The target is the PH domain of sterol 3-beta-glucosyltransferase from Leptosphaeria maculans: DVSKTGYLSKRGRSKHNRYWFILRGDVLAYYTNPAELYFPRNRINLQYAISAEVLEPKRKGDEETSFVVTTDERTYQFKADSVASAREWVKSIQKVIF

The starting binder is an antibody Fv: VH: QVQLVQSGAEVKKPGASVKVSCKASGYDFEFHKTSWVRQAPGQGIEWMGWIFANRNIINYAQKVQGRVTMTTDRSTSTAYMDLRSLRSDDTAVYYCARSPVDDVPVLNPGYETAVWGQGTTVTVSS VL: DVVMTQSPLSLPVTLGQPASISCRSSQSLVDGDDETNLNWFQQRPGQSPRRLIYKVSNRSSGVPDRFSGSGSGTDFTLKISRVEAEDVGFYYCMQKTHEPYTFGGGTKVEIK

Modelled complex:
């Protein structure tokens, strides 16, 4: 049921915040940390997701560690710990969308 | 050019049905919720529901549940709202709308634009 | 359902004067990401509504900077710094934190 877990930094209003993410079926839930899984900080319902894509880095030479998930109501921007992790997250989420 | 074009005005008797069409152009219709709202004369806007064609997910407002059916035809990018058992208090201008997607990065220009149909006046009278 | 209460219902203004419209919700509009999903719409006479402001204070594309939004939690304000003739019409707040999405009753802005 759970297809992927791990830390990602999610863009908030003014900064990125680091959360533990769990991809289970159509839902991407996130938590303050993996020791406190009783109530998620929030959930992203991927039933309404349109796309997931790695973002081009803003500065030349920076690594492609950021990706975006677009739903019918908003976009979500994330930063992974590595290029490989970003690509794996995008792939996993794309499998849910398609 | 992103737009929604609705069918023309209707005059109906109580107890009849009305089906309003909403044809989308200029965007990937199936990947956006299409919302239906109405505005009775001299009154505010009331949300009726939405349909997400890609997954055929539908959500109806409680007030109209049981009397409304929302459908789509993906091949013509057209949404339909069928309201049955009409009453005089269903007299309103009916709008379809595509809600904008918030916080859109450069990758998806145009998703941030709200799009409303021109409205369809439905009059229910004896 | 979340009740959205606007005031005033009618707002006559003189051209060039500021205008302020209040909207209050029956529940907090803050979601789990600390985003506040409060929008403002303008409906000019004979036209479909259009969105002016989303998430309390963000202007939609093409909206003049004389429009600004503020507020938090349950209390919100739309301001027009200098009313122009084209600003005549109805203004609605709308929340999309809680389904069903709900609108305020509207505020009519007119030139006196």

The site includes a hairpin from T70 to Q77, with acidic D72 and E73 beside R74. Around it lie basic K10, R13 and R41 and hydrophobic Y48, I50 and I97. Binder residues are marked heavy or light, all others are the target's, and numbering is sequential along each chain. All structures and effects on binding here are computed by prediction, and none was measured.

What does light E35→Y, in CDR-L1, do to the starting design?

It brings a predicted gain and becomes the current lead. The starting antibody could not be placed reliably, whereas light Y35 rests against G12, R13 and R74 and hydrogen-bonds to the G12 backbone. A ring tipped with a hydroxyl plausibly suits this mix of long side chains and exposed backbone.

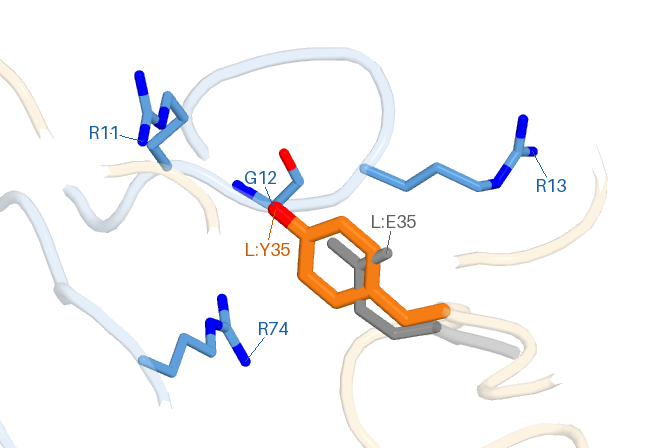
Light E35→Y near target R11, G12, R13 and R74, with the old side chain gray, the new one orange and target residues blue. Dashes in these pictures mark polar contacts in a single prediction; the discussion ignores those that don't recur across predictions.

What follows from heavy D28→T/N54→F/I58→T/D103→N, spread over the heavy CDRs?

The result is a predicted gain, and all four are kept. Heavy N54 had no lasting contact, but heavy F54 reaches hydrophobic I50 and I97. Heavy N103 lies against R74 and bonds to the T75 backbone, residues the aspartate only grazed. Heavy positions 28 and 58 stay unengaged, so the other two seem likelier contributors, though neither is isolated.

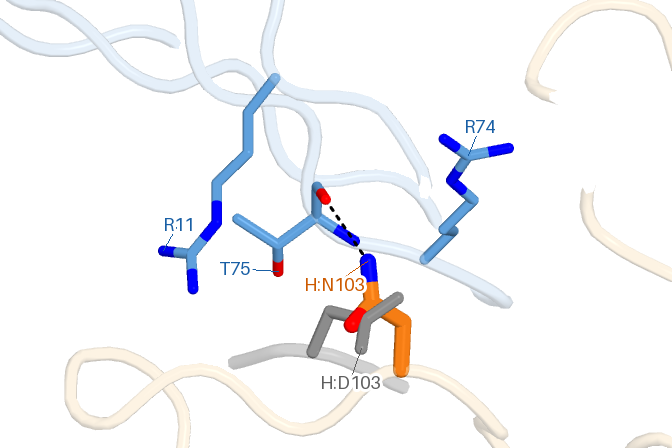
Heavy D103→N with target R11, R74 and T75.

How does the current lead respond to heavy K33→N/D102→N/P105→N, in CDR-H1 and CDR-H3, with light Y35→W?

It suffers a large predicted loss, and the design is dropped. Heavy K33 had formed salt bridges with D72 and E73, and light Y35 had covered G12, R13 and R74, while the other two only brushed the hairpin. No reliable placement remains. Losing the positive charge may matter, but the substitutions cannot be separated.

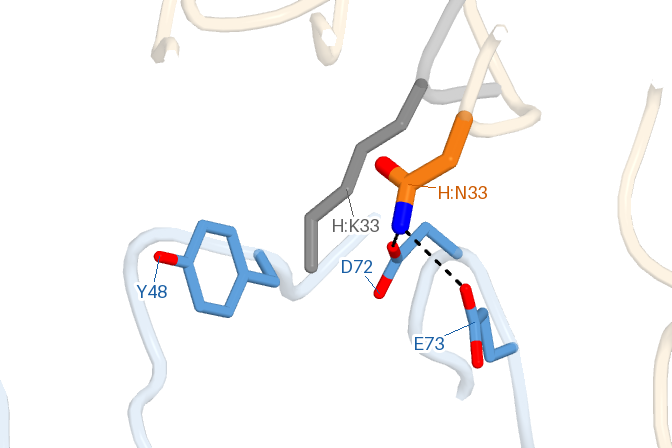
Heavy K33→N with target Y48, D72 and E73.

What about heavy V101→R alone, in CDR-H3?

Predicted binding is essentially unchanged, so the current lead stays. Valine touched E73, while arginine also reaches T70, D72 and R74 and bonds to the T71 backbone. Heavy D102 gains a backbone bond to T75, and heavy R55 loses its bond to L46. More contacts need not mean a better design.

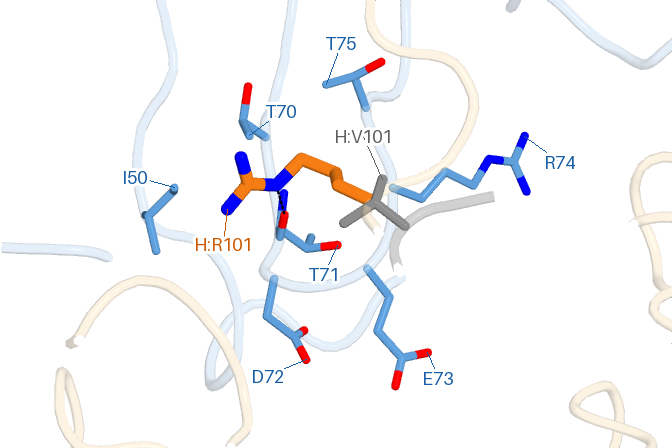
Heavy V101→R with target I50 and T70 through T75.

Suppose heavy F31→T/K33→M, in CDR-H1, joins light D34→E/E99→F, in CDR-L1 and CDR-L3. What happens?

A large predicted loss rules this design out. Previously heavy F31 met I50, heavy K33 paired with D72 and E73, light D34 paired with R41, and light E99 skimmed Y48. The complex now has no dependable arrangement. Methionine approximates lysine's length without its charge, which again suggests, without proving, that the charge matters.

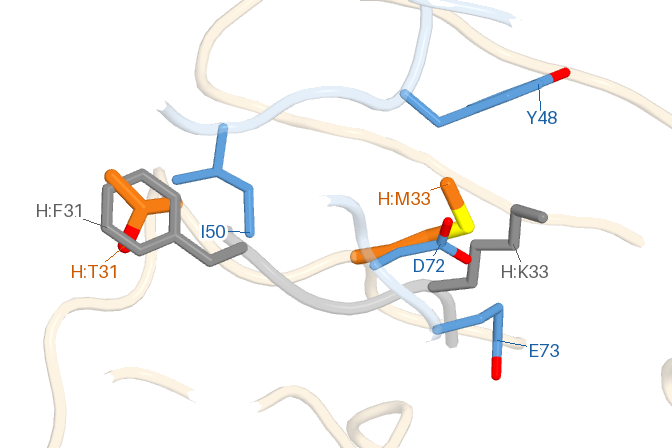
Heavy F31→T/K33→M with target Y48, I50, D72 and E73.

How does heavy R55→K, in CDR-H2, fare?

The prediction comes out about level, and the substitution is not adopted. Arginine bonded to the backbones of L46 and I97 and leaned on Q47 and I97. Lysine retains only the I97 bond, while heavy F54 picks up F98. Either long hydrogen-bond donor appears adequate here.

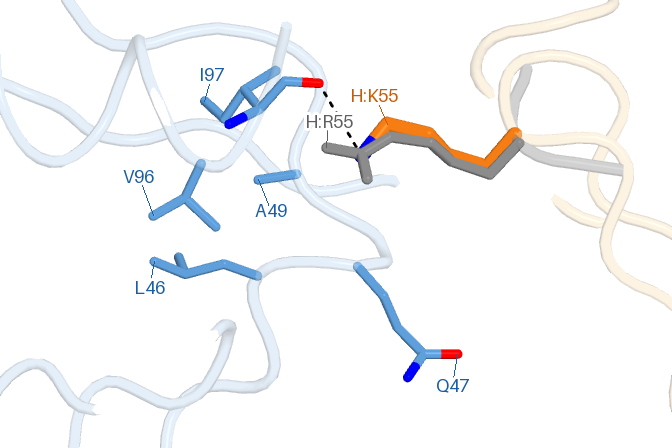
Heavy R55→K with target L46, Q47 and I97.

What is the effect of light G32→N, in CDR-L1?

It gives a predicted loss, so glycine stays. Asparagine preserves the backbone bond to R41, adds another bond to that residue and touches N42. Elsewhere, however, light D33 loses its bond to Y30 and heavy K33 leaves Y48. A side chain here may shift the antibody at its neighbours' expense.

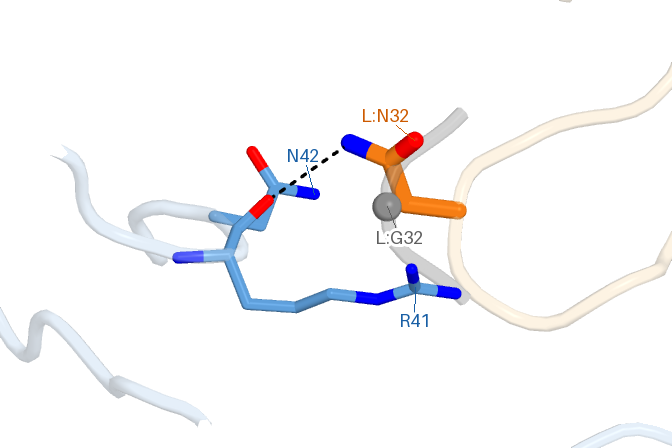
Light G32→N with target R41 and N42.

Where does heavy S99→E, in CDR-H3, take the design?

It leads to a predicted loss and is discarded. Serine sat just within reach of E73, while glutamate finds no consistent partner. Repulsion from the acidic hairpin tip is a reasonable inference.

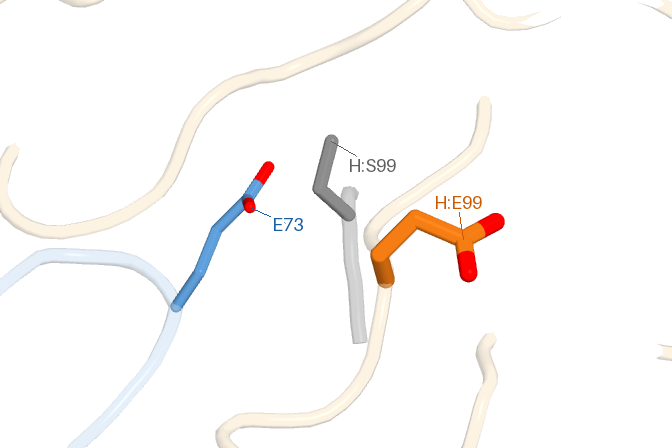
Heavy S99→E with target E73.

What comes of light D33→L, in CDR-L1?

The predicted loss is large, and the current lead stands. Aspartate bridged to K10 and R74, hydrogen-bonded to Y30 and paired its backbone with that of R13. With leucine, the antibody cannot be placed with confidence. Leucine is similar in shape but cannot make the side-chain bonds, so this basic patch probably needs the carboxylate.

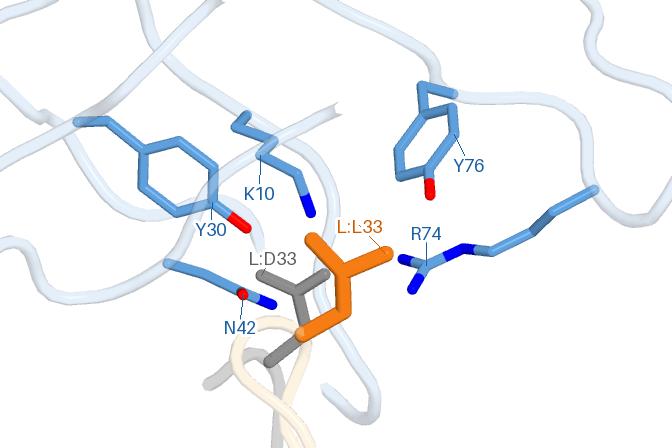
Light D33→L laid onto the earlier design's pose, with target K10, Y30 and R74.

How does heavy N108→Q, in CDR-H3, compare?

It makes no appreciable predicted difference and is left out. Neither amide holds a contact with the target, so the extra length presumably has little to act on.

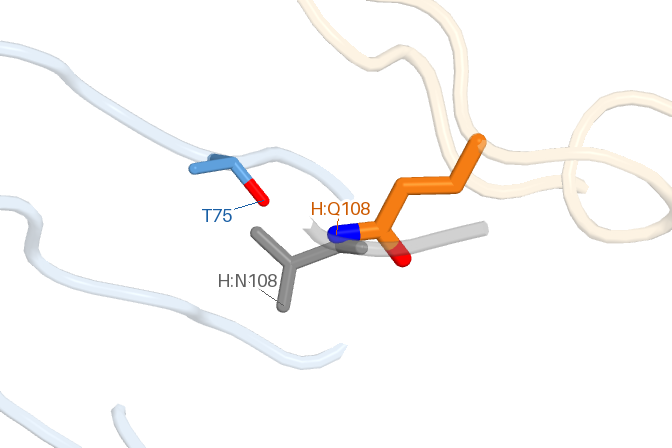
Heavy N108→Q with target T75, the old binder laid onto the new pose.

What happens with heavy R55→K/P100→A/V101→R/Y111→D, across CDR-H2 and CDR-H3?

Together they yield a predicted gain and form the current lead. Heavy K55 keeps the I97 bond, and heavy R101 extends beyond E73 to T70, R74 and the T71 backbone. Heavy position 100 still grazes E73, and heavy position 111 remains unengaged. Nearby, heavy D102 gains a backbone bond with T75 and heavy P105 meets V68. The lysine and arginine were each neutral alone, so the benefit may come from the other two reshaping the loop, or from the combination.

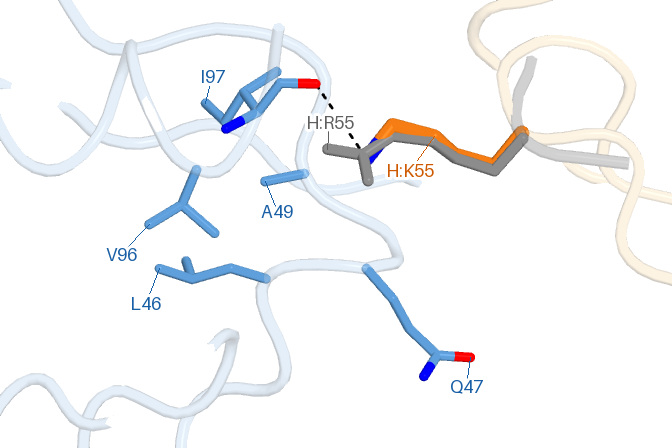
Heavy R55→K with target L46, Q47, V96 and I97.

How do heavy A100→H/P105→I and light D33→Y/Y101→K, in CDR-H3, CDR-L1 and CDR-L3, play out?

They produce a large predicted loss and are rejected. Light Y33 touches N42 in place of the aspartate's salt bridges and hydrogen bonds, and light D34 loses R41. Light K101 gives up the tyrosine's contact with E73, while heavy I105 only skims a strand that proline sat against. The damage fits the leucine result at light position 33, although any of the four may contribute.

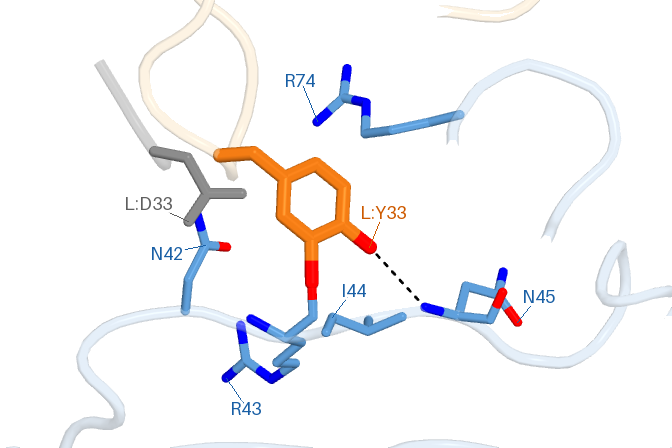
Light D33→Y with target N42 through N45 and R74, the old binder laid onto the new pose.

What does heavy H32→S/K33→H do in CDR-H1?

This pair shows a predicted loss and is not kept. Heavy position 32 has only marginal contact with D72 either way. Heavy H33 hydrogen-bonds to D72 and E73 in place of lysine's salt bridge to D72, and heavy D102 loses its backbone bonds to E73 and T75. A mostly neutral histidine is probably a poorer partner for these acids.

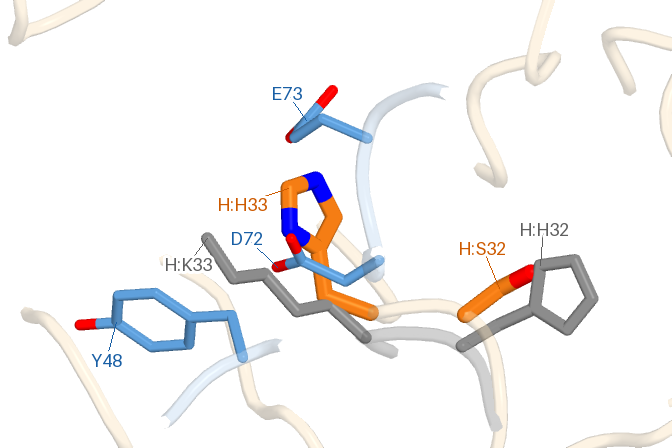
Heavy H32→S/K33→H with target Y48, D72 and E73.

And what of heavy H32→F by itself?

A predicted gain makes this the current lead. Phenylalanine, like histidine, hardly reaches D72, while light D33 loses its backbone bond to R13 and light Y35 lets go of G12. The contacts do not explain the improvement.

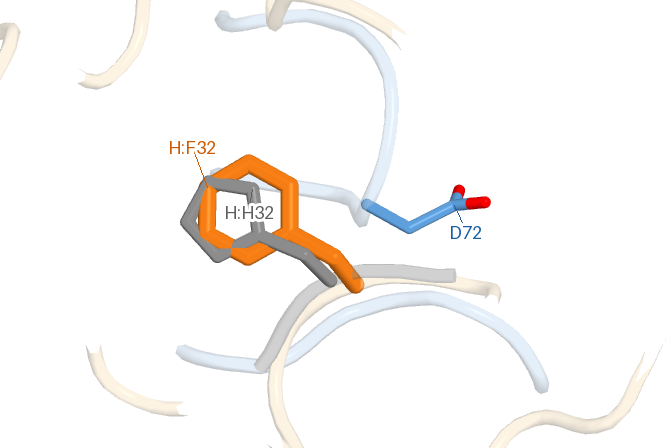
Heavy H32→F with target D72.

What results from heavy R101→N/N103→F, in CDR-H3?

The pair delivers a predicted gain and is carried forward. Heavy N101 gives up arginine's contacts with T70 and D72, but keeps the T71 backbone bond and adds a bond to T75. Heavy F103 lies against both R74 and T75, where asparagine had touched the former and bonded to the latter. Heavy V104 also gains a backbone bond to Q77. A compact amide and a broad ring may together fit the hairpin more closely.

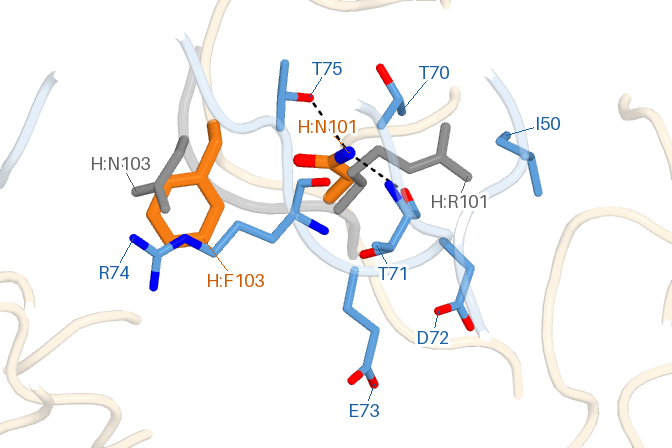
Heavy R101→N/N103→F with target I50 and T70 through T75.

How does heavy F103→L/V104→T, in the same loop, turn out?

It registers a predicted loss, leaving the current lead in place. Leucine keeps R74 but loses the ring's contact with T75. Threonine merely brushes T75 and lacks valine's backbone bond to Q77, and heavy L107 leaves T70. The loop seems to sit less snugly, though either substitution could be responsible.

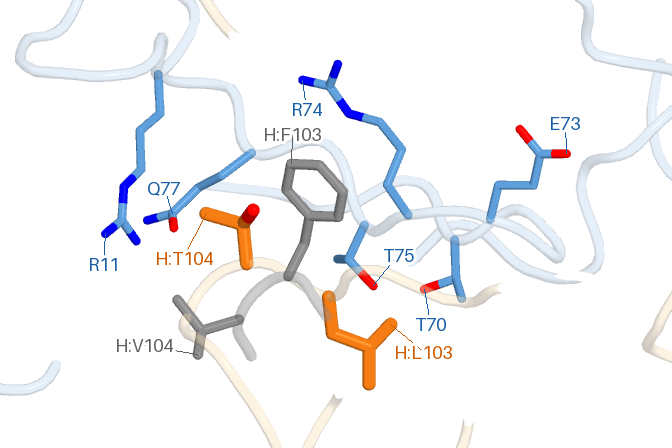
Heavy F103→L/V104→T with target T70, R74, T75 and Q77.

The best design overall carries heavy D28→T/H32→F/N54→F/R55→K/I58→T/P100→A/V101→N/D103→F/Y111→D and light E35→Y. It shows a large predicted gain over the start, with a confidently modelled interface.

Its sequence is: VH: QVQLVQSGAEVKKPGASVKVSCKASGYTFEFFKTSWVRQAPGQGIEWMGWIFAFKNITNYAQKVQGRVTMTTDRSTSTAYMDLRSLRSDDTAVYYCARSANDFVPVLNPGDETAVWGQGTTVTVSS VL: DVVMTQSPLSLPVTLGQPASISCRSSQSLVDGDDYTNLNWFQQRPGQSPRRLIYKVSNRSSGVPDRFSGSGSGTDFTLKISRVEAEDVGFYYCMQKTHEPYTFGGGTKVEIK

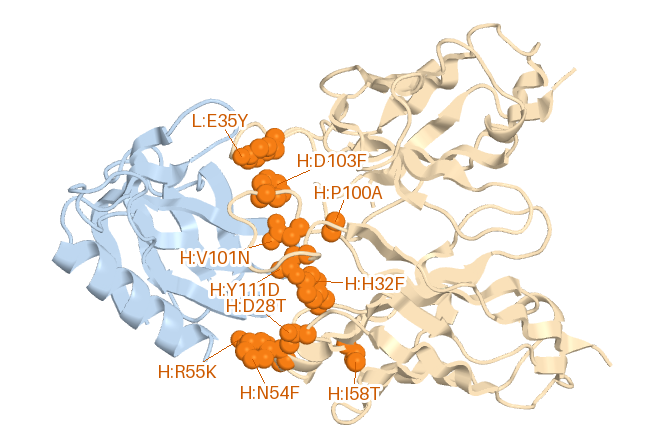
The whole final complex, with the target pale blue, the binder pale orange and side chains that differ from the start as orange spheres.

Against the target's basic patch, the predictions favor an acidic CDR-L1. Light D33 bridges K10 and R74, light D31 pairs with R74 and light D34 with R41, while aromatic light Y35 covers G12 and R13. Single substitutions support light D33 and light Y35 directly. At the acidic hairpin tip, the favored partners are positive or hydrogen-bonding: heavy K33 for D72, and light K96, light Y101 and heavy S99 for E73.

Aromatic side chains carry much of the rest, with heavy F31, heavy W50, heavy F52 and heavy F54 over the surface formed by Y48, I50 and I97. Along the hairpin, the predictions favor polar heavy N101 together with aromatic heavy F103, and they prefer heavy F32 to histidine for reasons that remain unclear. They argue against replacing light D33 with a hydrophobic or aromatic residue, enlarging light G32, placing an acid at heavy position 99 and, on evidence from combined substitutions only, removing the charge of heavy K33.